# Mutating a nanobody against a Eubacteriales RNA-binding protein

The target is an RNA-binding protein from Eubacteriales, or possibly one domain of it.

Target sequence: MAKIIDLKILPEYFSPVEKGVKKFEIRYNDRDYAVGDMLILREYDGECYTGRRVAVKITYIFNGGTYGVSDGYVILSIEKIKRRDRNVKKNN

The binder is a 115-residue nanobody, starting from: QVQLQESGGGLVQAGGSLRLSCAASGSALSFLFTTWYRQAPGKQREWVATMTHSGDIDYASSVEGRFTLSRDNAKNTVYLQMNSLKPEDTAVYYCNLYDVFEDYWGQGTQVTVSS

Co-folded model of the target and the binder:
């Protein structure tokens, strides 16, 4: 069963994910990540959520403990989830 | 399609209280993230508080201890209880509801705190 997991992401890393350039996340595995899980990456500057967010799906998991990745960490391959293209309202 | 209605704003003296409501239709709040933002004239929009779909809550440091976020799933409504209000809390407050696919904003409700 696919989970929805919200995570903080620093602005430095948020922008490349939003642009589709950064296609991975390195995380300590305290959330029992699984392929097919969805992440909402919420931009957090260390004090506040900025209001920006991007949704991604986990497509592959590399478990740490080898290749210089610490035990307990995972590298998550991620694919951006396209938002529905809806004209919700959007007037100023 | 999710629709939302904000209410509860108004004019209050410093030290007073207000309760803002964000009532949703079209989807249950237990499937949505709820975030309150506020924006004063000439300032950038500021995050106030978030409730995750699972009910976890986080507050901006400027309001922690004074504001309380709660949810009534039966009424499909999120509440922002604002106590010990200060003039610097004066702003338009916006309710934002979202999930993985969609993002919904209210039109905003004015809160004015007089000294």
């Amino acid at each position: 069963m696919a989970k929805i997991i919200d995570l903080k992401i620093l602005p430095e890393y948020f922008s490349p994910v939003e642009k589709g350039v950064k296609k991975f996340e390195i995380r300590y595995n305290d959330r029992d990540y699984a392929v097919g899980d969805m992440l909402i990456l919420r931009e957090y500057d260390g004090e506040c959520y900025t209001g920006r967010r991007v949704a991604v799906k986990i497509t592959y998991i590399f478990n740490g403990g080898t290749y210089g990745v610490s035990d307990g960490y995972v590298i998550l391959s991620i694919e951006k989830i396209k938002r529905r293209d809806r004209n919700v309202k959007k007037n100023n | 399609q999710v629709q939302l209605q904000e209410s509860g704003g108004g004019l209050v003296q410093a030290g007073g209280s207000l309760r803002l409501s964000c009532a949703a239709s079209g989807s249950a709040l237990s499937f949505l993230f709820t975030t309150w933002y506020r924006q004063a004239p000439g300032k950038q929009r500021e995050w106030v508080a978030t409730m995750t779909h699972s009910g976890d809550i986080d507050y901006a440091s400027s309001v922690e201890g004074r504001f309380t976020l709660s949810r009534d799933n039966a009424k499909n409504t999120v509440y922002l209880q604002m106590n010990s209000l200060k003039p610097e809390d004066t702003a338009v407050y916006y309710c934002n509801l979202y999930d993985v696919f969609e993002d919904y904003w209210g039109q905003g409700t004015q809160v004015t705190v007089s000294s």

The target site combines strand residues (I4, D6, M38, I40, R42, R53, V54, A55) with loop residues (Y49, T50, G51, I81, R83, R84, R86, K89). Numbering runs sequentially along each chain and follows no antibody scheme. All structures and binding outcomes here are computed predictions, not measurements.

Each design mutates the working design, the best binder so far, which is initially the starting sequence. CDR1, CDR2 and CDR3 are the binder's variable loops.

## Y to W at position 98, D to Y at position 103

With these two CDR3 mutations, the binder is predicted to end up binding far worse. Y98 rests against target I40 and R53 and hydrogen-bonds to R42, while D103 forms salt bridges with target R53 and R83. The variant has no reliable pose, but added bulk and lost negative charge are both plausible causes.

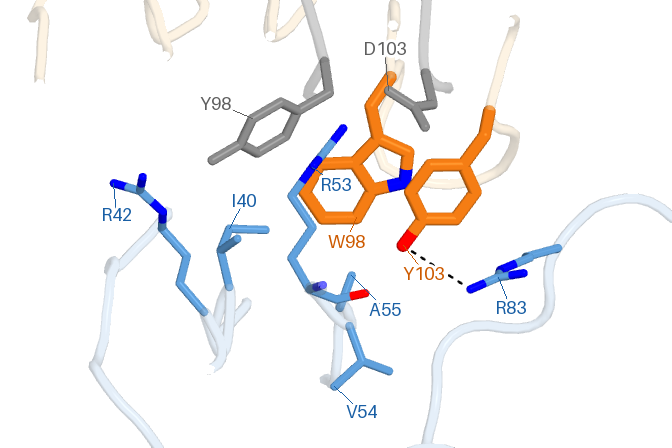
Y to W at position 98 and D to Y at position 103, with old side chains gray, new ones orange, and target residues including I40, R42, R53 and R83 blue. Here and below, any dashes link polar atoms that lie close in one sampled model; the text goes by what most predictions agree on, which may be fewer bonds.

## D to N at position 58, F to S at position 101, E to K at position 102

This combination badly hurts predicted binding. In CDR2, D58 only grazes target K8 and Y49. In CDR3, F101 lies against target I81 and pairs backbones with R84, and E102 forms salt bridges with target R84 and R86. No dependable complex emerges. Lysine may repel those arginines, and serine gives up a hydrophobic ring.

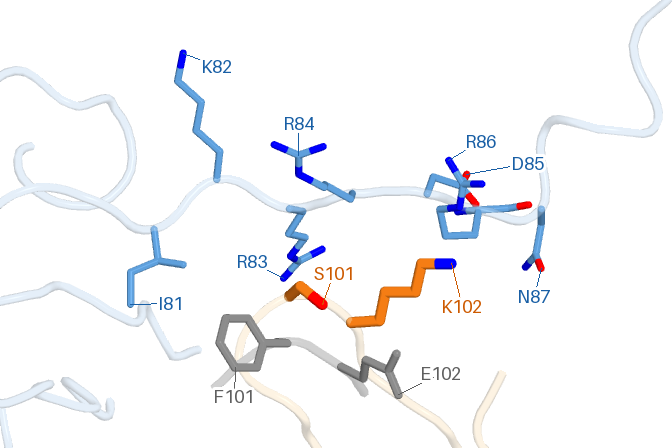
F to S at position 101 and E to K at position 102, near target I81, R84 and R86.

## V to E at position 100, D to A at position 103, Y to H at position 104

The predicted change in binding is a large decrease. Among these CDR3 residues, V100 touches target I4, I40 and I81, D103 pairs with target R53 and R83, and Y104 hydrogen-bonds to target R86. The new placement is uncertain. The mutations probably put charge in a greasy patch while removing it where it has partners.

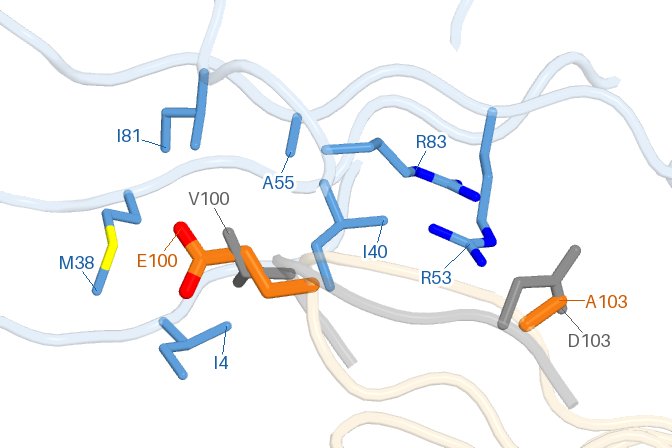
V to E at position 100 and D to A at position 103, overlaid on the earlier pose beside target I4, I40, R53 and R83.

## T to V at position 50

For this CDR2 variant, computed binding strength shrinks sharply. T50 touches target R42 and hydrogen-bonds to it. Valine has nearly the same shape without the hydroxyl, so the missing bond is the likely cause, although there is no trustworthy pose to confirm it.

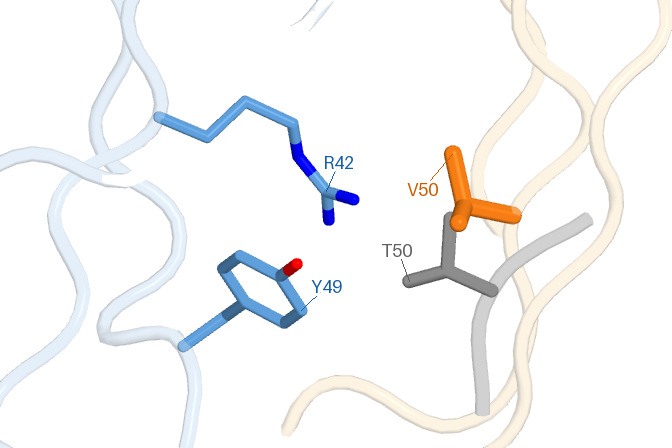
T to V at position 50, with target R42 and Y49.

## Y to E at position 98, Y to Q at position 104

Applied to this binder, the pair is predicted to be highly detrimental. It removes the CDR3 tyrosines that meet target I40, R42 and R53 (from position 98) and R86 (from 104), and the new contacts are unresolved. An added acid near the arginines apparently cannot make up for losing both rings.

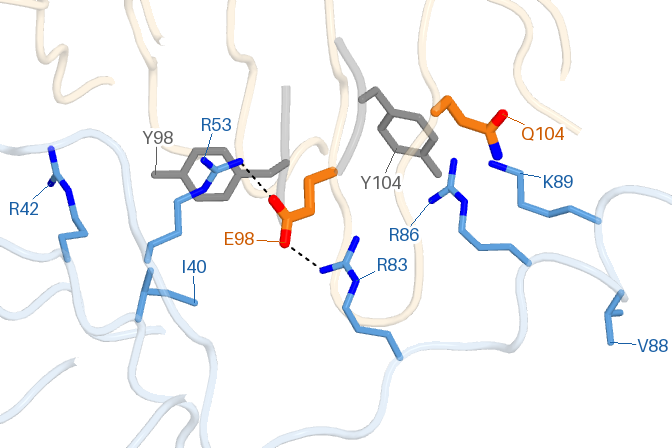
Y to E at position 98 and Y to Q at position 104, near target I40, R42, R53 and R86.

## D to Q at position 103

If tested, this mutation is expected to come out behind the working design. Glutamine can hydrogen-bond but cannot reproduce the salt bridges from D103 to target R53 and R83, and the variant finds no convincing placement. This suggests that polarity alone is insufficient here.

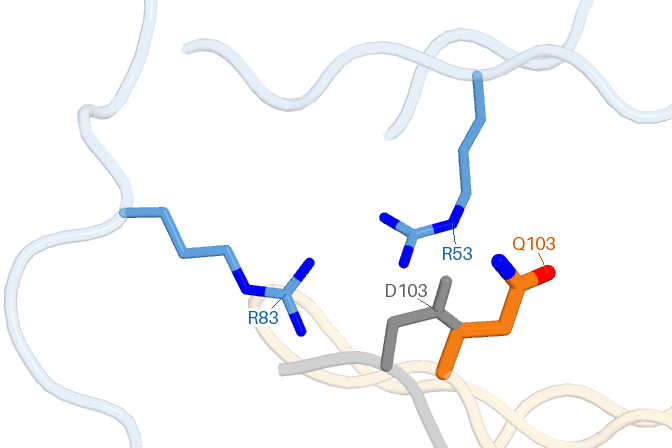
D to Q at position 103, with target R53 and R83.

## T to Q at position 50

As for T to Q at position 50, the binder ends up with far worse predicted binding. Its contacts cannot be assigned reliably. Glutamine is polar but longer than threonine, so it may miss the geometry needed to bond with target R42.

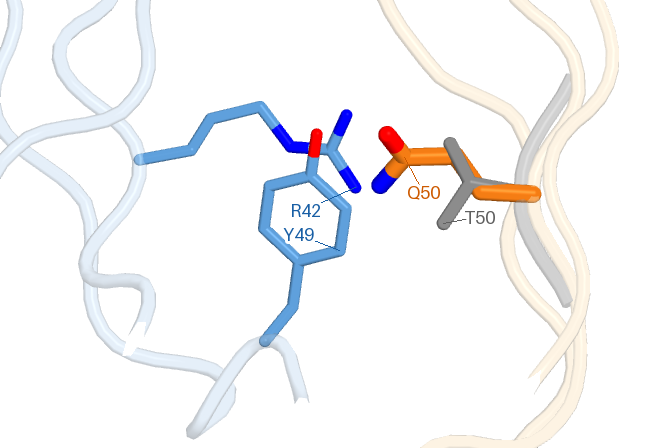
T to Q at position 50, overlaid on the earlier pose beside target R42 and Y49.

## Y to L at position 98, D to P at position 99

Next comes a CDR3 pair, which hurts predicted binding. Compared with tyrosine, L98 keeps target R53, trades I40 for G51, and bonds to R42 through backbone. D99 hardly reaches target I40, whereas P99 makes a backbone hydrogen bond with target R53.

The binder also moves. F33 gains target R42 and Y49 but loses I40, T50 gains target Y49, V100 leaves target I81, and E102 loses its bridge to target R86. The losses seem to outweigh the gains.

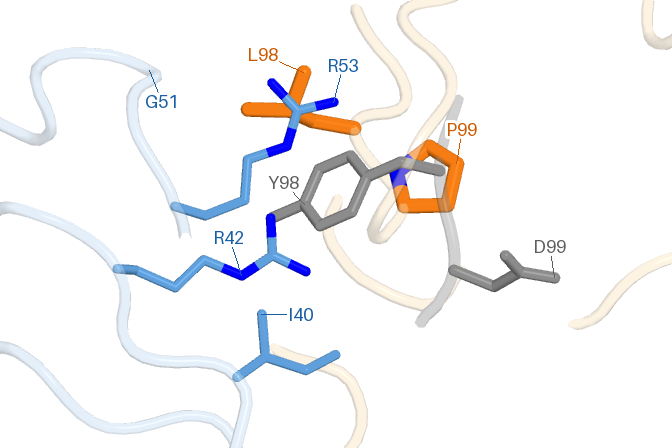
Y to L at position 98 and D to P at position 99, with target I40, R42, G51 and R53.

## Y to H at position 98, F to L at position 101, E to L at position 102

Computed binding shows a large decrease. Smaller side chains replace the rings that meet target I40, R53 and I81, and leucine replaces the acid paired with target R84 and R86. No firm pose results, and any of these losses could contribute.

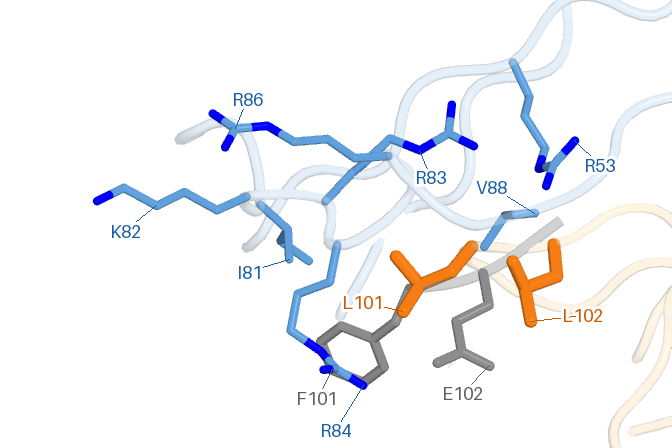
F to L at position 101 and E to L at position 102, near target I81, R84 and R86.

## D to P at position 103

For this variant, predicted binding strength falls steeply, and the binder cannot be placed reliably. Like glutamine, proline lacks the charge for target R53 and R83. It also restricts the CDR3 backbone, which may explain its larger penalty. The starting sequence remains the working design.

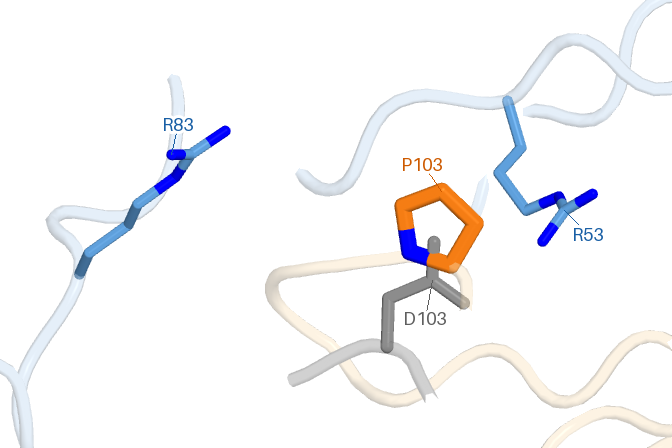
D to P at position 103, with target R53 and R83.

## T to I at position 52

Applied to CDR2, this mutation is predicted to benefit binding, and it enters the working design. T52 only brushes target D6, and I52 only brushes target D6 and R42. The pose adjusts, however: F33 gains target R42 and H53 hydrogen-bonds to target D6, while V100 loses target I40. The benefit is probably indirect, arising from how the neighbors settle.

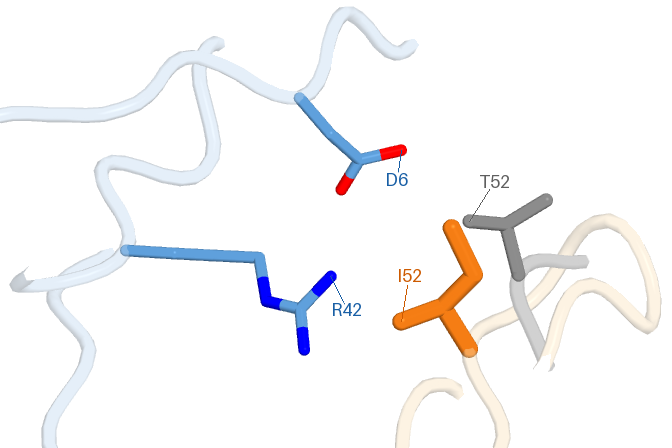
T to I at position 52, with target D6 and R42.

## D to E at position 99, E to D at position 102

If tested, this pair is expected to fall far behind the working design. In the current pose, D99 forms a salt bridge with target R84, and E102 bridges to target R84 and R86. Both mutations preserve charge, yet no reliable complex results. Side-chain reach may matter, though neither mutation can be singled out.

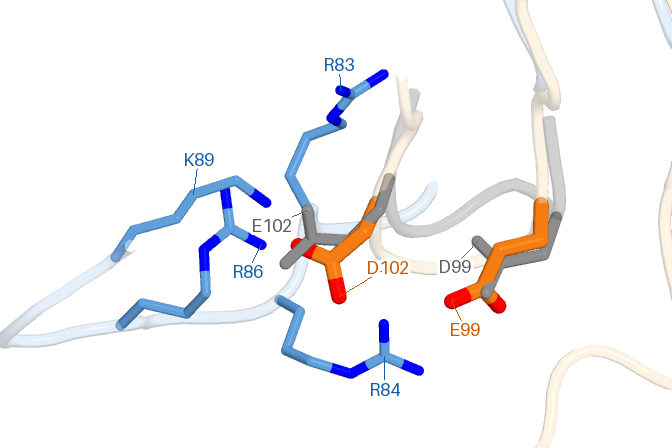
D to E at position 99 and E to D at position 102, overlaid on the earlier pose beside target R83, R84 and R86.

## H to L at position 53, D to N at position 99, V to P at position 100

With these three mutations, the binder is predicted to end up binding better, and all are carried forward. In CDR2, L53 gives up histidine's contacts with target I4 and D6. N99 exchanges the bridge to target R84 for a backbone hydrogen bond with R83. Where V100 touches target M38 and I81, P100 covers target I4, M38 and I40 and adds a backbone bond with R83.

As the binder shifts, framework Y37 bonds to target R53, Y98 gains target I40 and R83, and E102 loses target R86. Proline may brace CDR3 against the hydrophobic strand surface, but its contribution is not isolated.

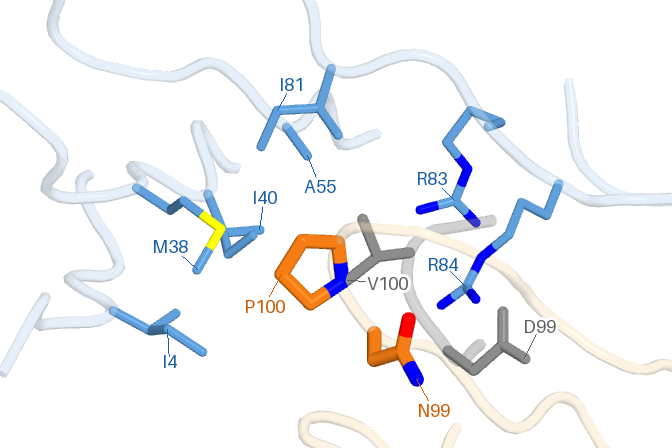
D to N at position 99 and V to P at position 100, near target I4, M38, I40, R83 and R84.

## F to Y at position 33, E to D at position 102

This pair helps predicted binding and joins the working design. In CDR1, F33 lies against target D6, I40 and R42. Y33 keeps the first two and adds a hydrogen bond to D6, as its hydroxyl allows. E102 by now offers only a backbone bond with target R83, whereas D102 forms salt bridges with target R84 and R86.

Either mutation could supply the gain. Aspartate at 102 fares poorly in the earlier pairing with E99, so its value may depend on the surrounding loop.

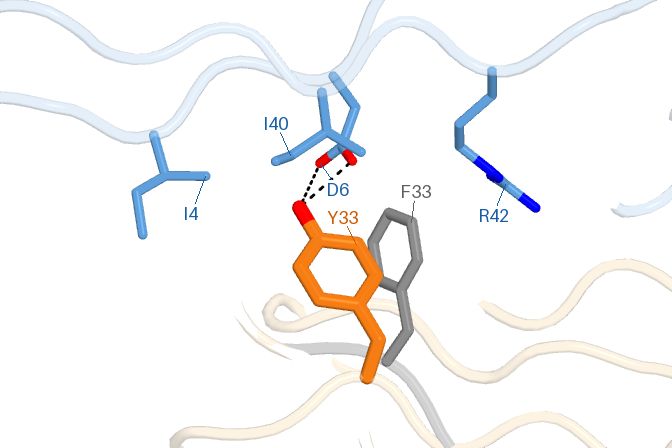
F to Y at position 33, with target I4, D6, I40 and R42.

## A to S at position 28, P to V at position 100

The modelled change in binding is a large decrease. Neither residue at CDR1 position 28 contacts the target consistently. V100 keeps proline's contacts with target I4, M38 and I40 and adds A55 in a shifted pose. The contacts do not explain the drop, though lost loop rigidity might.

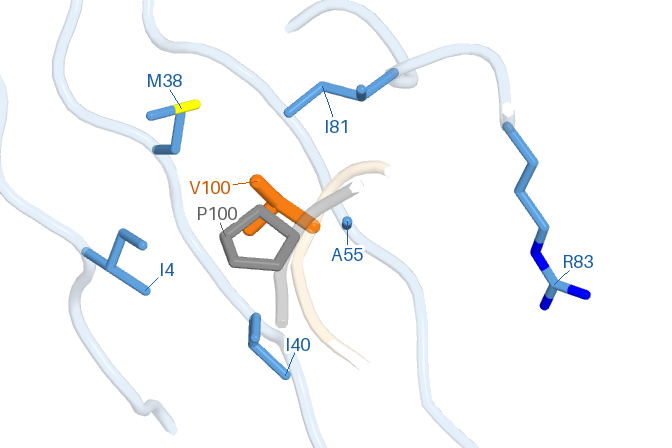
P to V at position 100, near target I4, M38, I40 and A55.

## P to W at position 100

For this variant, expected binding strength shrinks greatly. W100 still reaches target I4 and M38, but both it and binder Y98 lose target I40. The large ring probably fits this patch poorly and also removes proline's backbone constraint.

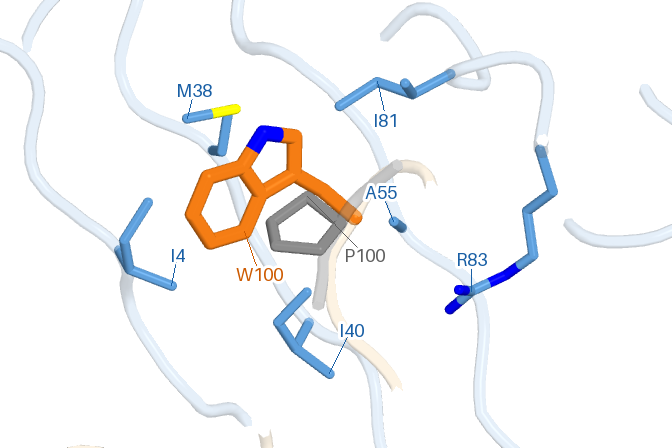
P to W at position 100, near target I4, M38 and I40.

## T to A at position 50, D to P at position 58

Applied together, these CDR2 mutations are predicted to be highly detrimental. T50 now only skims target R42, and A50 makes no lasting contact. D58 has a salt bridge to target R42 and touches Y49, while P58 retains only the latter contact. Binder Y33 also loses target D6, which binder L53 picks up. The lost salt bridge is a plausible cause, but the two mutations cannot be separated.

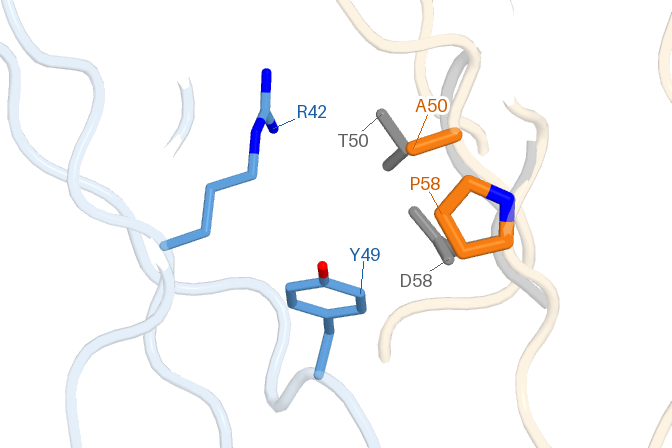
T to A at position 50 and D to P at position 58, with target R42 and Y49.

## F to L at position 31, F to Y at position 101

If tested, this pair is expected to come out about level with the working design, and it is not kept. CDR1 position 31 has no persistent target contact either way. Y101 preserves phenylalanine's contacts with target M38 and I81 and its backbone pairing with R84. Extra packing against R84 brings no evident benefit.

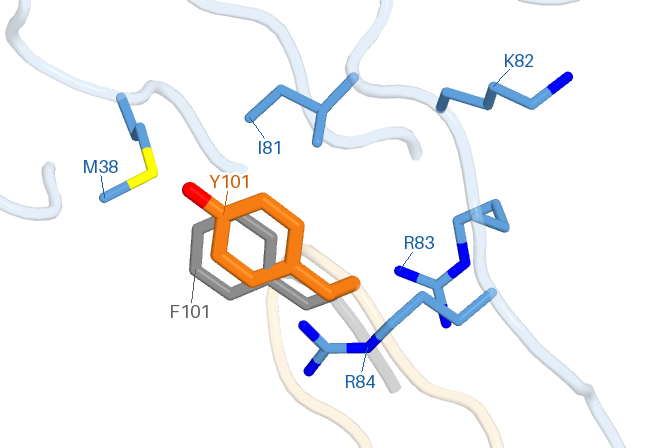
F to Y at position 101, near target M38, I81 and R84.

## The final design

The best design overall carries F to Y at position 33, T to I at 52, H to L at 53, D to N at 99, V to P at 100 and E to D at 102. It is predicted to bind far better than the start, with a confidently modelled interface.

Final sequence: QVQLQESGGGLVQAGGSLRLSCAASGSALSFLYTTWYRQAPGKQREWVATMILSGDIDYASSVEGRFTLSRDNAKNTVYLQMNSLKPEDTAVYYCNLYNPFDDYWGQGTQVTVSS

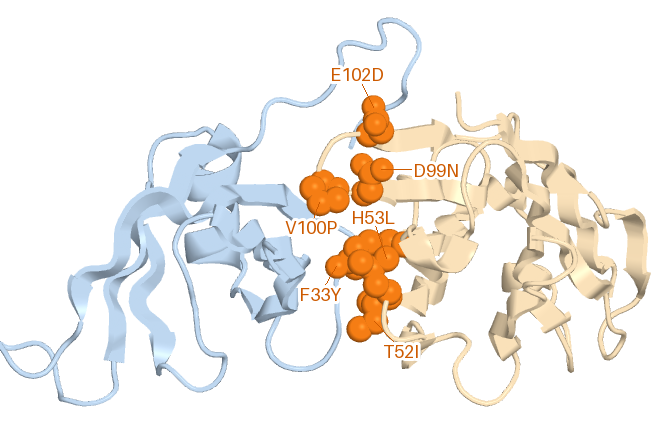
The final complex, with the target pale blue, the binder pale orange, and side chains that differ from the start as orange spheres.

## What this target wants from a binder

The predictions favor acids placed against the target's arginines: binder D103 with R53 and R83, binder D102 with R84 and R86, and binder D58 with R42. The evidence is cleanest at 103, where both single mutations weaken predicted binding.

On the target's hydrophobic patch of I4, M38, I40 and I81, they favor compact proline at binder position 100, flanked by tyrosine at 98 and an aromatic ring at 101, where phenylalanine and tyrosine both appear acceptable. Binder Y33 combines packing with a hydrogen bond to target D6. Binder Y37 and N96 bond to target R53, binder W47 covers target Y49 through G51, and binder Y104 rests on target R86.

The predictions argue against neutralizing the interface acids, replacing binder T50 or Y98, or putting tryptophan at 100, although several of these warnings rest on combined mutations. Even mutations that preserve charge or sit at the edge of the interface need judging in the current pose, because contacts change as the binder shifts.